The target is a SnoaL-like domain-containing protein.

Target sequence: MTVDTTRALIETYFAAFNAGDTDKMASLVIDDVAHDVNQGERRSGREAFKAFNAHMTRCYREELSQMVIFVAEDGARAAAEFIVSGSYLVTDEGLPEANGQTYRLPAGSFFEIRDGKIARITTYYNLTDWSAQVVG

Starting minibinder: DIEREFRRAYRAIQYLRFVLENGGSENTLAIAIALARYFLRRWIRLLEEDDDDGEEIARIIEQLQQVLQQLRRALEEKQ

This is the structural model for those sequences.
């Protein structure tokens, strides 16, 4: 792994996200990918990753922008900071009722790279900020 | 816009009570607690600003404090 190849992988991943190409996103991760979002339980495996993304696509329409990608010297770890802009369209269980509210907030993701693919994605954002935006 | 602030607070309280009534997961309860704390801090600052609506602001604060306590207890019972 090199810094350049890892950067290209992460760029491809974000481009796939913005294109709504969840099959492409799934092709970029390993079979036993680890997926973390905030304080939630880790999801393991490509099928769980695909199911999560399908659920997100049902409830939300999102675009990521202003990405800054950091890659560790050995290319095995990376991070990105970015802005999430979106609309909350279908009520996600346990969260406030959806009625088309828009939201915009900073987020960050941390990546582990193995065998030229993403082995772990850990995403954080201020859940209080998001919640306050969508109740109002 | 104070009217929008009141509407947001009432919607938040409605959501928080819905979570209590329907029994949330640990994750849902944690989110609800964070939201309750956010609105509580915001509304305490509004009360400090000598608003003509002080009595109604105080009622919002009381409701947020009550529901926050209930949410914390609910989370503790799941842990």
């Amino acid at each position: 792994m090199t810094v350049d190849t890892t950067r290209a992988l992460i760029e491809t991943y974000f481009a796939a996200f913005n294109a709504g190409d969840t099959d492409k996103m799934a092709s970029l991760v390993i079979d036993d990918v680890a997926h973390d979002v905030n304080q939630g339980e880790r999801r393991s495996g490509r099928e769980a990753f695909k199911a999560f993304n399908a659920h997100m696509t049902r409830c939300y329409r999102e675009e990521l922008s202003q990405m800054v990608i950091f890659v560790a010297e050995d290319g095995a770890r990376a991070a990105a900071e970015f802005i999430v802009s979106g609309s909350y369209l279908v009520t996600d269980e346990g969260l406030p009722e959806a009625n088309g509210q828009t939201y915009r907030l900073p987020a960050g993701s941390f990546f582990e790279i193995r065998d030229g693919k993403i082995a772990r994605i850990t995403t954080y954002y201020n859940l209080t900020d998001w919640s306050a935006q969508v109740v109002g | 816009d104070i009217e929008r602030e009141f509407r947001r607070a009432y919607r938040a309280i409605q959501y928080l009570r819905f979570v209590l009534e329907n029994g949330g997961s640990e994750n849902t309860l944690a989110i609800a607690i964070a939201l309750a704390r956010y609105f509580l801090r915001r509304w305490i600052r509004l009360l400090e600003e000598d608003d003509d609506d002080g009595e109604e602001i105080a009622r919002i604060i009381e409701q947020l404090q009550q529901v926050l306590q209930q949410l914390r207890r609910a989370l503790e019972e799941k842990q």

All structures here are computed, so read every effect on binding as a prediction, not a measurement.

The first variant makes two binder mutations, G to Y at position 24 in a loop and T to V at position 28 in helix 2. The starting design has no reliable docking position, so the old residues have no contacts to assign. This binder is predicted to bind more strongly and becomes the template, the design that further mutations build on. Both new side chains rest against target G94. Glycine leaves its backbone accessible, which plausibly suits a ring or a small hydrophobic group, though either mutation could be responsible.

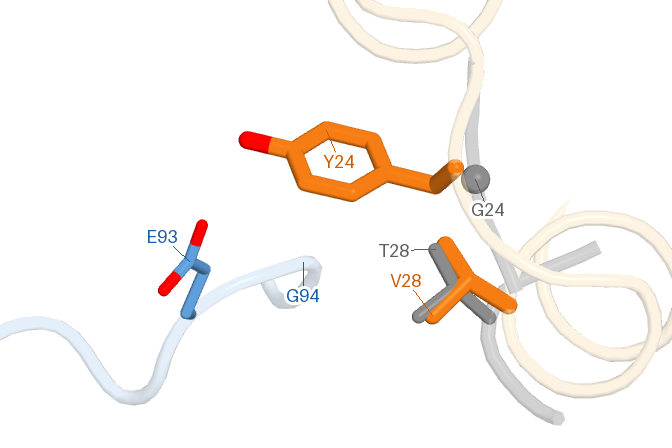
G to Y at position 24 and T to V at position 28 near target E93 and G94, with old side chains gray, new ones orange and target residues blue. Dashes in these pictures mark polar contacts in a single prediction; the discussion ignores those that don't recur across predictions.

Next come Y to Q at position 24 and Y to I at position 38. Binder Y24 lies on target G94, and Y38, in helix 2, on target T128 and A132. The modeled variant may well bind less tightly than the template. It has no dependable pose, perhaps because two broad aromatic surfaces disappear at once.

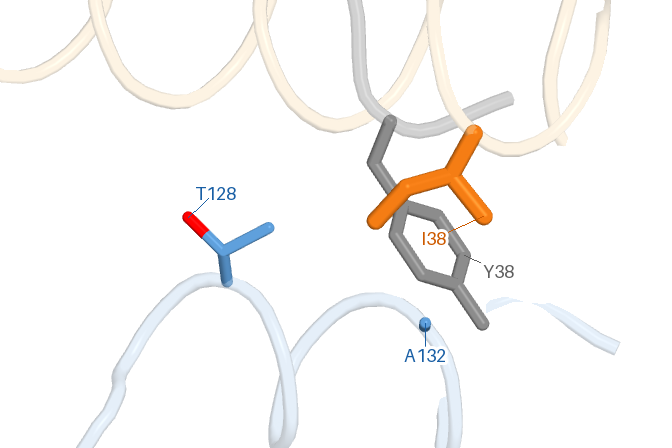
Y to I at position 38, beside target T128 and A132.

In helix 1, R to L at position 11 is paired with V to Y at position 19. The arginine hydrogen-bonds to the backbone of target G136, while the valine grazes target G94. Relative to the template, the pair seems to strongly disfavor complex formation, and no clear binding mode is predicted. Leucine cannot supply that hydrogen bond, and tyrosine may crowd the target loop.

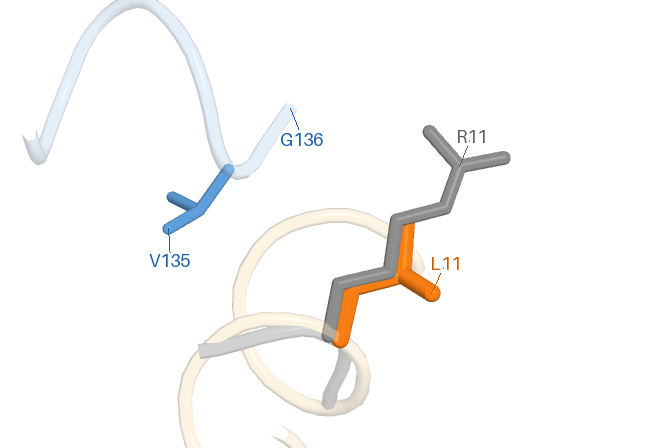
R to L at position 11, overlaid on the template's pose near target V135 and G136.

V to P at position 28 replaces the valine sitting against target G94. The prediction is that this is likely detrimental to binding. The binder's placement becomes uncertain. Proline lacks a backbone NH and restricts the chain, so it may distort the beginning of helix 2.

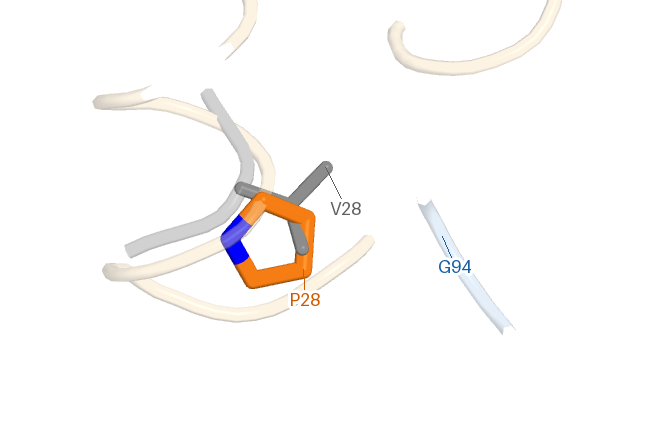
V to P at position 28, next to target G94.

Another helix 1 variant combines A to I at position 12 with Y to L at position 15. The alanine contacts target V135, and the tyrosine hydrogen-bonds to the backbone of target G94 while covering target L95 and P96. This binder is predicted to bind far more weakly than the template, with no settled pose. Leucine may be a poor substitute for the flat ring, or isoleucine may be too large.

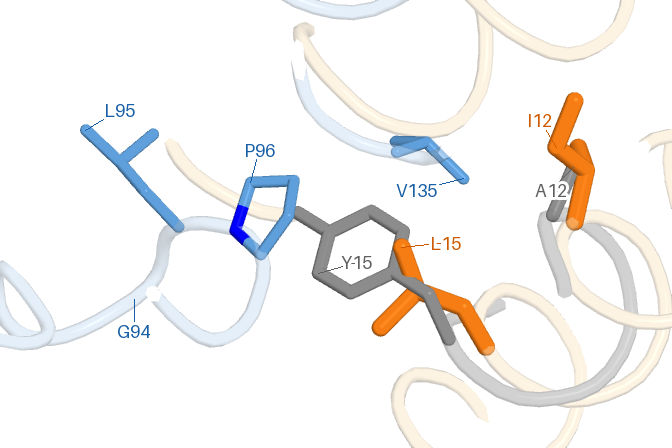
A to I at position 12 and Y to L at position 15, with target G94, L95, P96 and V135.

R to V at position 11 and Y to D at position 24 replace the binder's hydrogen-bond donor to target G136 and its ring on target G94. Taken together, they are expected to make binding much less tight. No convincing complex forms in the model. Valine cannot donate that bond, and aspartate may be repelled by nearby target E93.

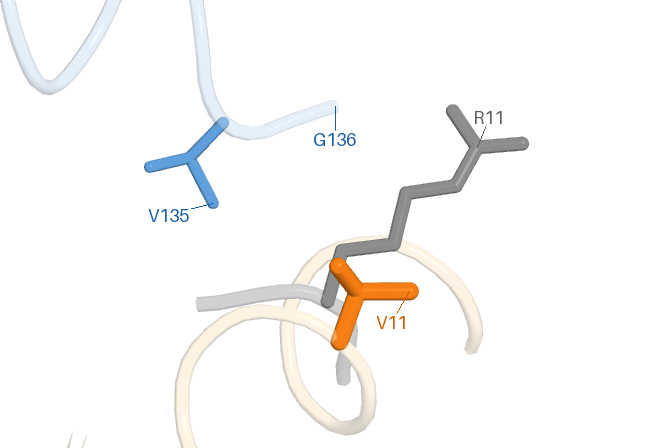
R to V at position 11, near target V135 and G136.

Now take R to M at position 8, I to L at position 31 and L to F at position 35. Binder R8, in helix 1, hydrogen-bonds to the backbone of target A132 and leans on target G136. In helix 2, I31 meets target L127, and L35 meets target S131 and A132. The combination seems to heavily disfavor the predicted complex. With no trustworthy pose, the lost hydrogen bond and the reshaped hydrophobic face are both suspects.

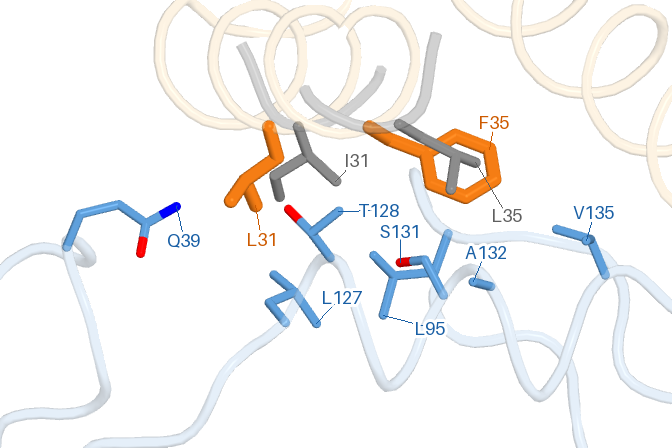
I to L at position 31 and L to F at position 35, with target residues including L95, L127, S131 and A132.

R to W at position 11 changes only the arginine bonded to the backbone of target G136. It is predicted to be detrimental to binding, and the docking becomes unreliable. This isolated change suggests that a rigid ring cannot stand in for arginine's long, flexible, charged donor.

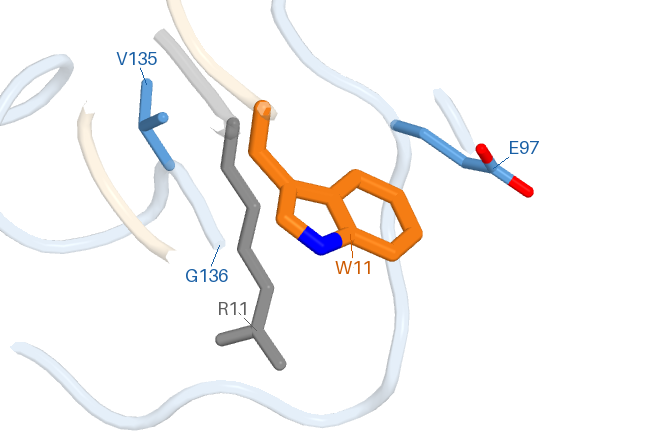
R to W at position 11, with target E97, V135 and G136.

Helix 2 then receives A to L at position 34 and R to K at position 42. The alanine only brushes target T128, and the arginine has no consistent contact. This binder is predicted to bind more strongly and becomes the template. L34 reaches target L127, while K42 stays unengaged. Binder R8 adds a hydrogen bond to the backbone of target G136, Y15 adds packing against target G94, and I31 against target L95. Leucine filling a gap is the likelier explanation, but it is not tested alone.

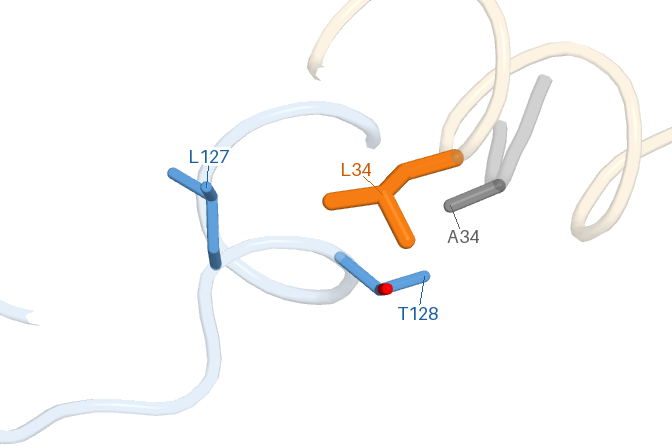
A to L at position 34, beside target L127 and T128.

I to V at position 31 comes with Y to W at position 38. The isoleucine bridges target L95 and L127, and the tyrosine covers target T128 and A132. As modeled, this variant may well bind far less tightly than the template. Its pose is unresolved; valine may leave a cavity, or tryptophan may not fit.

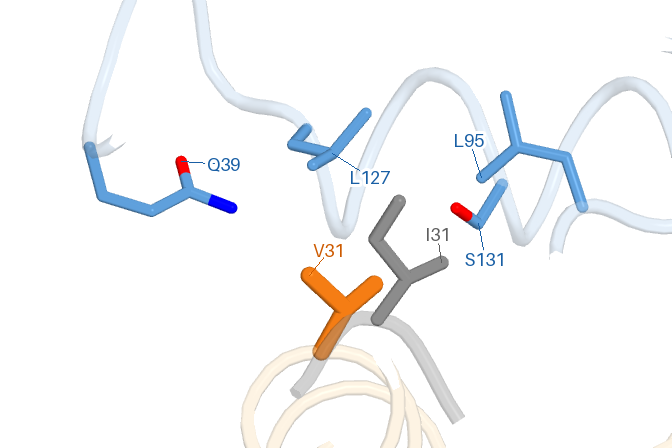
I to V at position 31, with target Q39, L95, L127 and S131.

F to W at position 39 enlarges the helix 2 ring that rests on target V135. Relative to the template, it seems to strongly disfavor complex formation, leaving no reliable predicted pose. The space here probably accommodates a phenyl ring but not the larger indole.

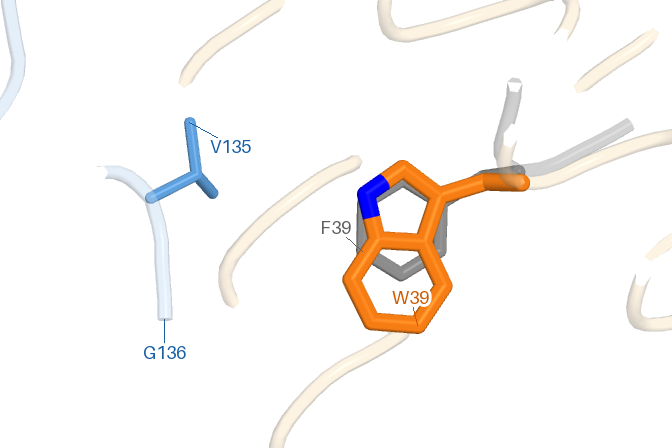
F to W at position 39, near target V135 and G136.

The next pair is Y to H at position 24 and L to Q at position 34. The tyrosine now contacts target E93 and G94, and the leucine target L127. The pair is predicted to be highly detrimental to binding. H24 only skims target G94, and Q34 shifts to target T128. Binder A12 gains packing on target V135, but the recently added contacts of R8, Y15 and I31 vanish. A smaller ring and a polar amide probably seat the binder less snugly.

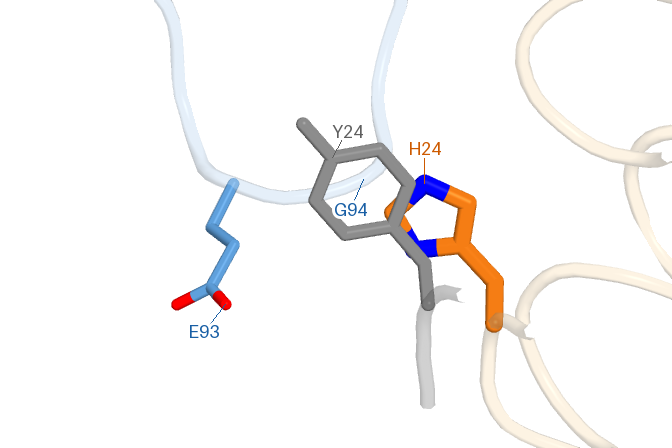
Y to H at position 24, beside target E93 and G94.

Consider R to H at position 8, Y to F at position 15 and N to R at position 27. Binder R8 bonds to the backbone of target A132 and G136, Y15 bonds to target G94 and lies along that loop, and N27 in helix 2 grazes target Q39. This binder is predicted to bind far more weakly, without a defined pose. Histidine's short reach, the missing hydroxyl or the added charge could each contribute.

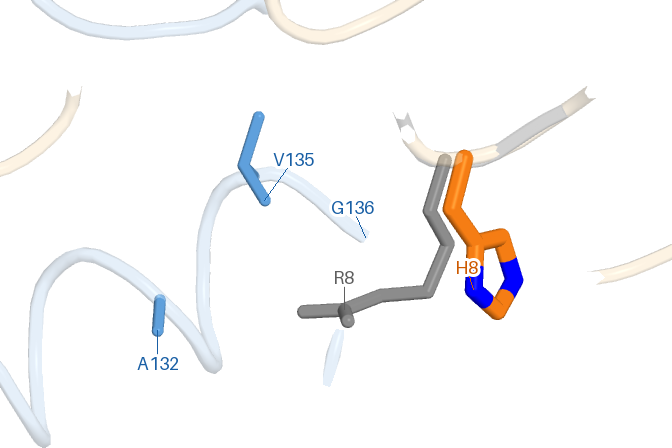
R to H at position 8, overlaid on the template's pose near target A132, V135 and G136.

A to Q at position 30 alters a helix 2 residue with no persistent target contact. Taken alone, this variant may well bind more tightly, according to the prediction, and it becomes the template. Q30 hydrogen-bonds to target Q39, apparently reaching a polar partner that alanine cannot.

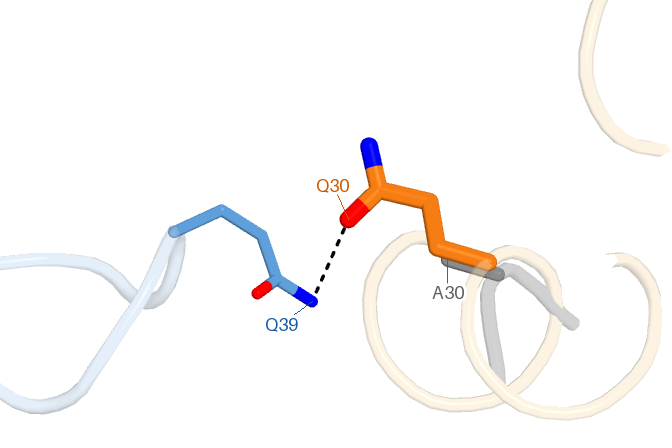
A to Q at position 30, with target Q39.

Y to H at position 15 swaps the ring that bonds to target G94 and covers target G94, L95 and P96. It is likely neutral for predicted binding, so the template keeps tyrosine. H15 retains only the packing on target L95 and P96, and binder L35 loses target A132. This suggests that a ring against the loop matters more than the hydrogen bond.

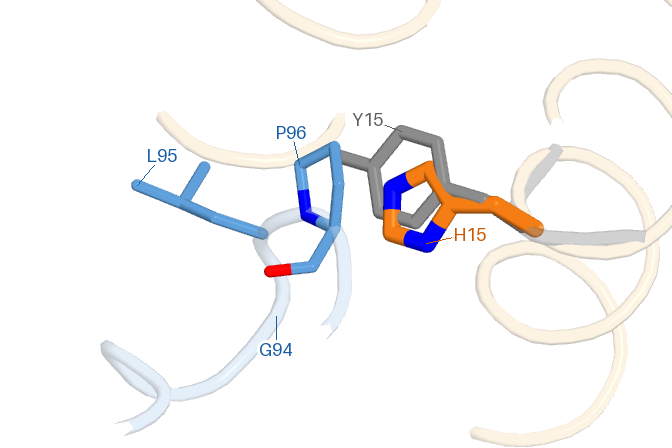
Y to H at position 15, against target G94, L95 and P96.

Then come Y to R at position 10, A to V at position 12 and N to F at position 27. Binder Y10, in helix 1, has no regular contact, A12 lightly touches target V135, and N27 skims target Q39 and G40. This binder is predicted to bind more strongly, and all three mutations enter the template. V12 packs against target V135, F27 brushes target L95 and L127, and R10 stays unengaged. Binder Q30 loses its hydrogen bond and L35 its contact with target A132. Added hydrophobic coverage may outweigh those losses, though no single mutation can be credited.

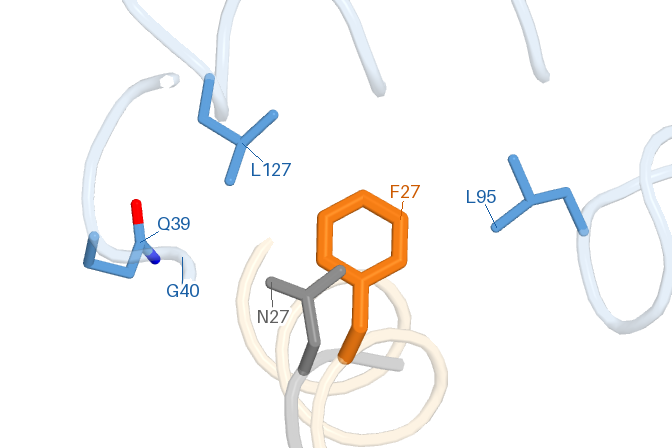
N to F at position 27, with target Q39, G40, L95 and L127.

L to V at position 35 shortens a side chain touching target S131 and V135. On its own, it is expected to make binding much less tight. V35 keeps only target V135. Binder R8 loses packing on target G136 and Y38 on target T128, although Y24 gains target E93. Leucine's reach seems to help seat its neighbors, and valine is also less favorable in a helix.

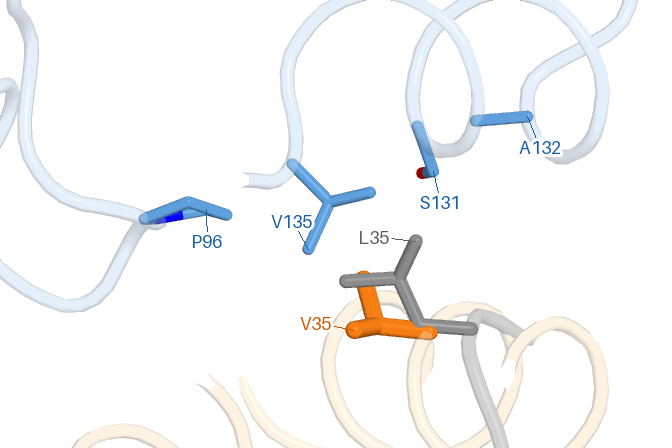
L to V at position 35, with target P96, S131, A132 and V135.

E to N at position 21 in helix 1 and E to R at position 62 in helix 3 replace glutamates with no lasting target contact. They seem to leave predicted complex formation about unchanged, and neither is kept. The new residues do not engage the target either, which probably explains the result.

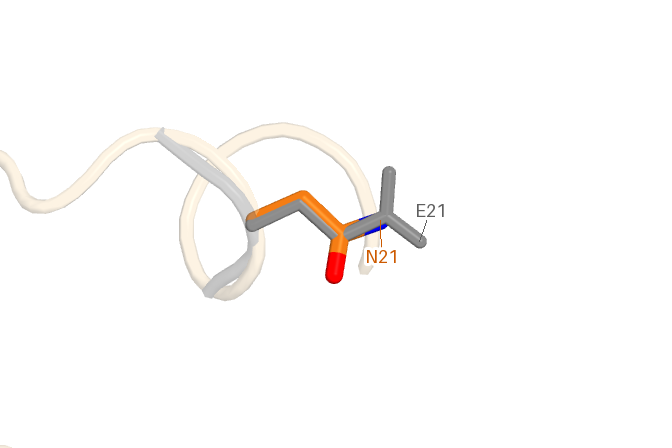
E to N at position 21, with no target residue close enough to show.

The best design overall carries the new residues R10, V12, Y24, F27, V28, Q30, L34 and K42. It is predicted to bind far better than the starting design, with a confidently modeled interface.

Final sequence: DIEREFRRARRVIQYLRFVLENGYSEFVLQIAILLARYFLRKWIRLLEEDDDDGEEIARIIEQLQQVLQQLRRALEEKQ

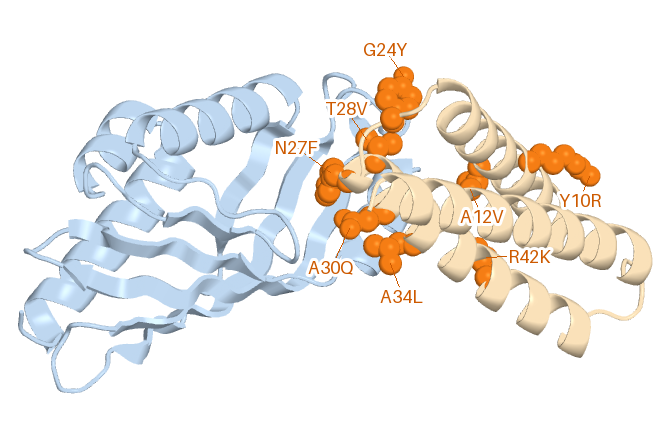
The final complex, with the target pale blue, the binder pale orange and side chains that differ from the start as orange spheres.

The predictions favor a binder that covers both the target's G94 to P96 loop and its L127 to V135 helical stretch. On the loop, that means rings at binder positions 15 and 24 and a compact valine at 28. Histidine does about as well as tyrosine at 15. Binder I31 bridges the two regions through target L95 and L127. Along the target helix, the favored side chains are closely fitted hydrophobic or aromatic ones: binder V12, L34, L35, Y38 and F39.

At the target's C-terminal end, the models favor long, positively charged donors. In the final complex, binder R8 bonds to the backbone of target A132 and G136, and R11 to that of target V135. Glutamine at binder position 30 helps when introduced, although its hydrogen bond does not persist.

The clearest things to avoid, each predicted from a single mutation, are tryptophan at 11 or 39, proline at 28 and valine at 35. Polar replacements for Y24 or L34 and substitutions at 8, 31 and 38 also fare poorly, but only in combinations, so their individual costs remain uncertain.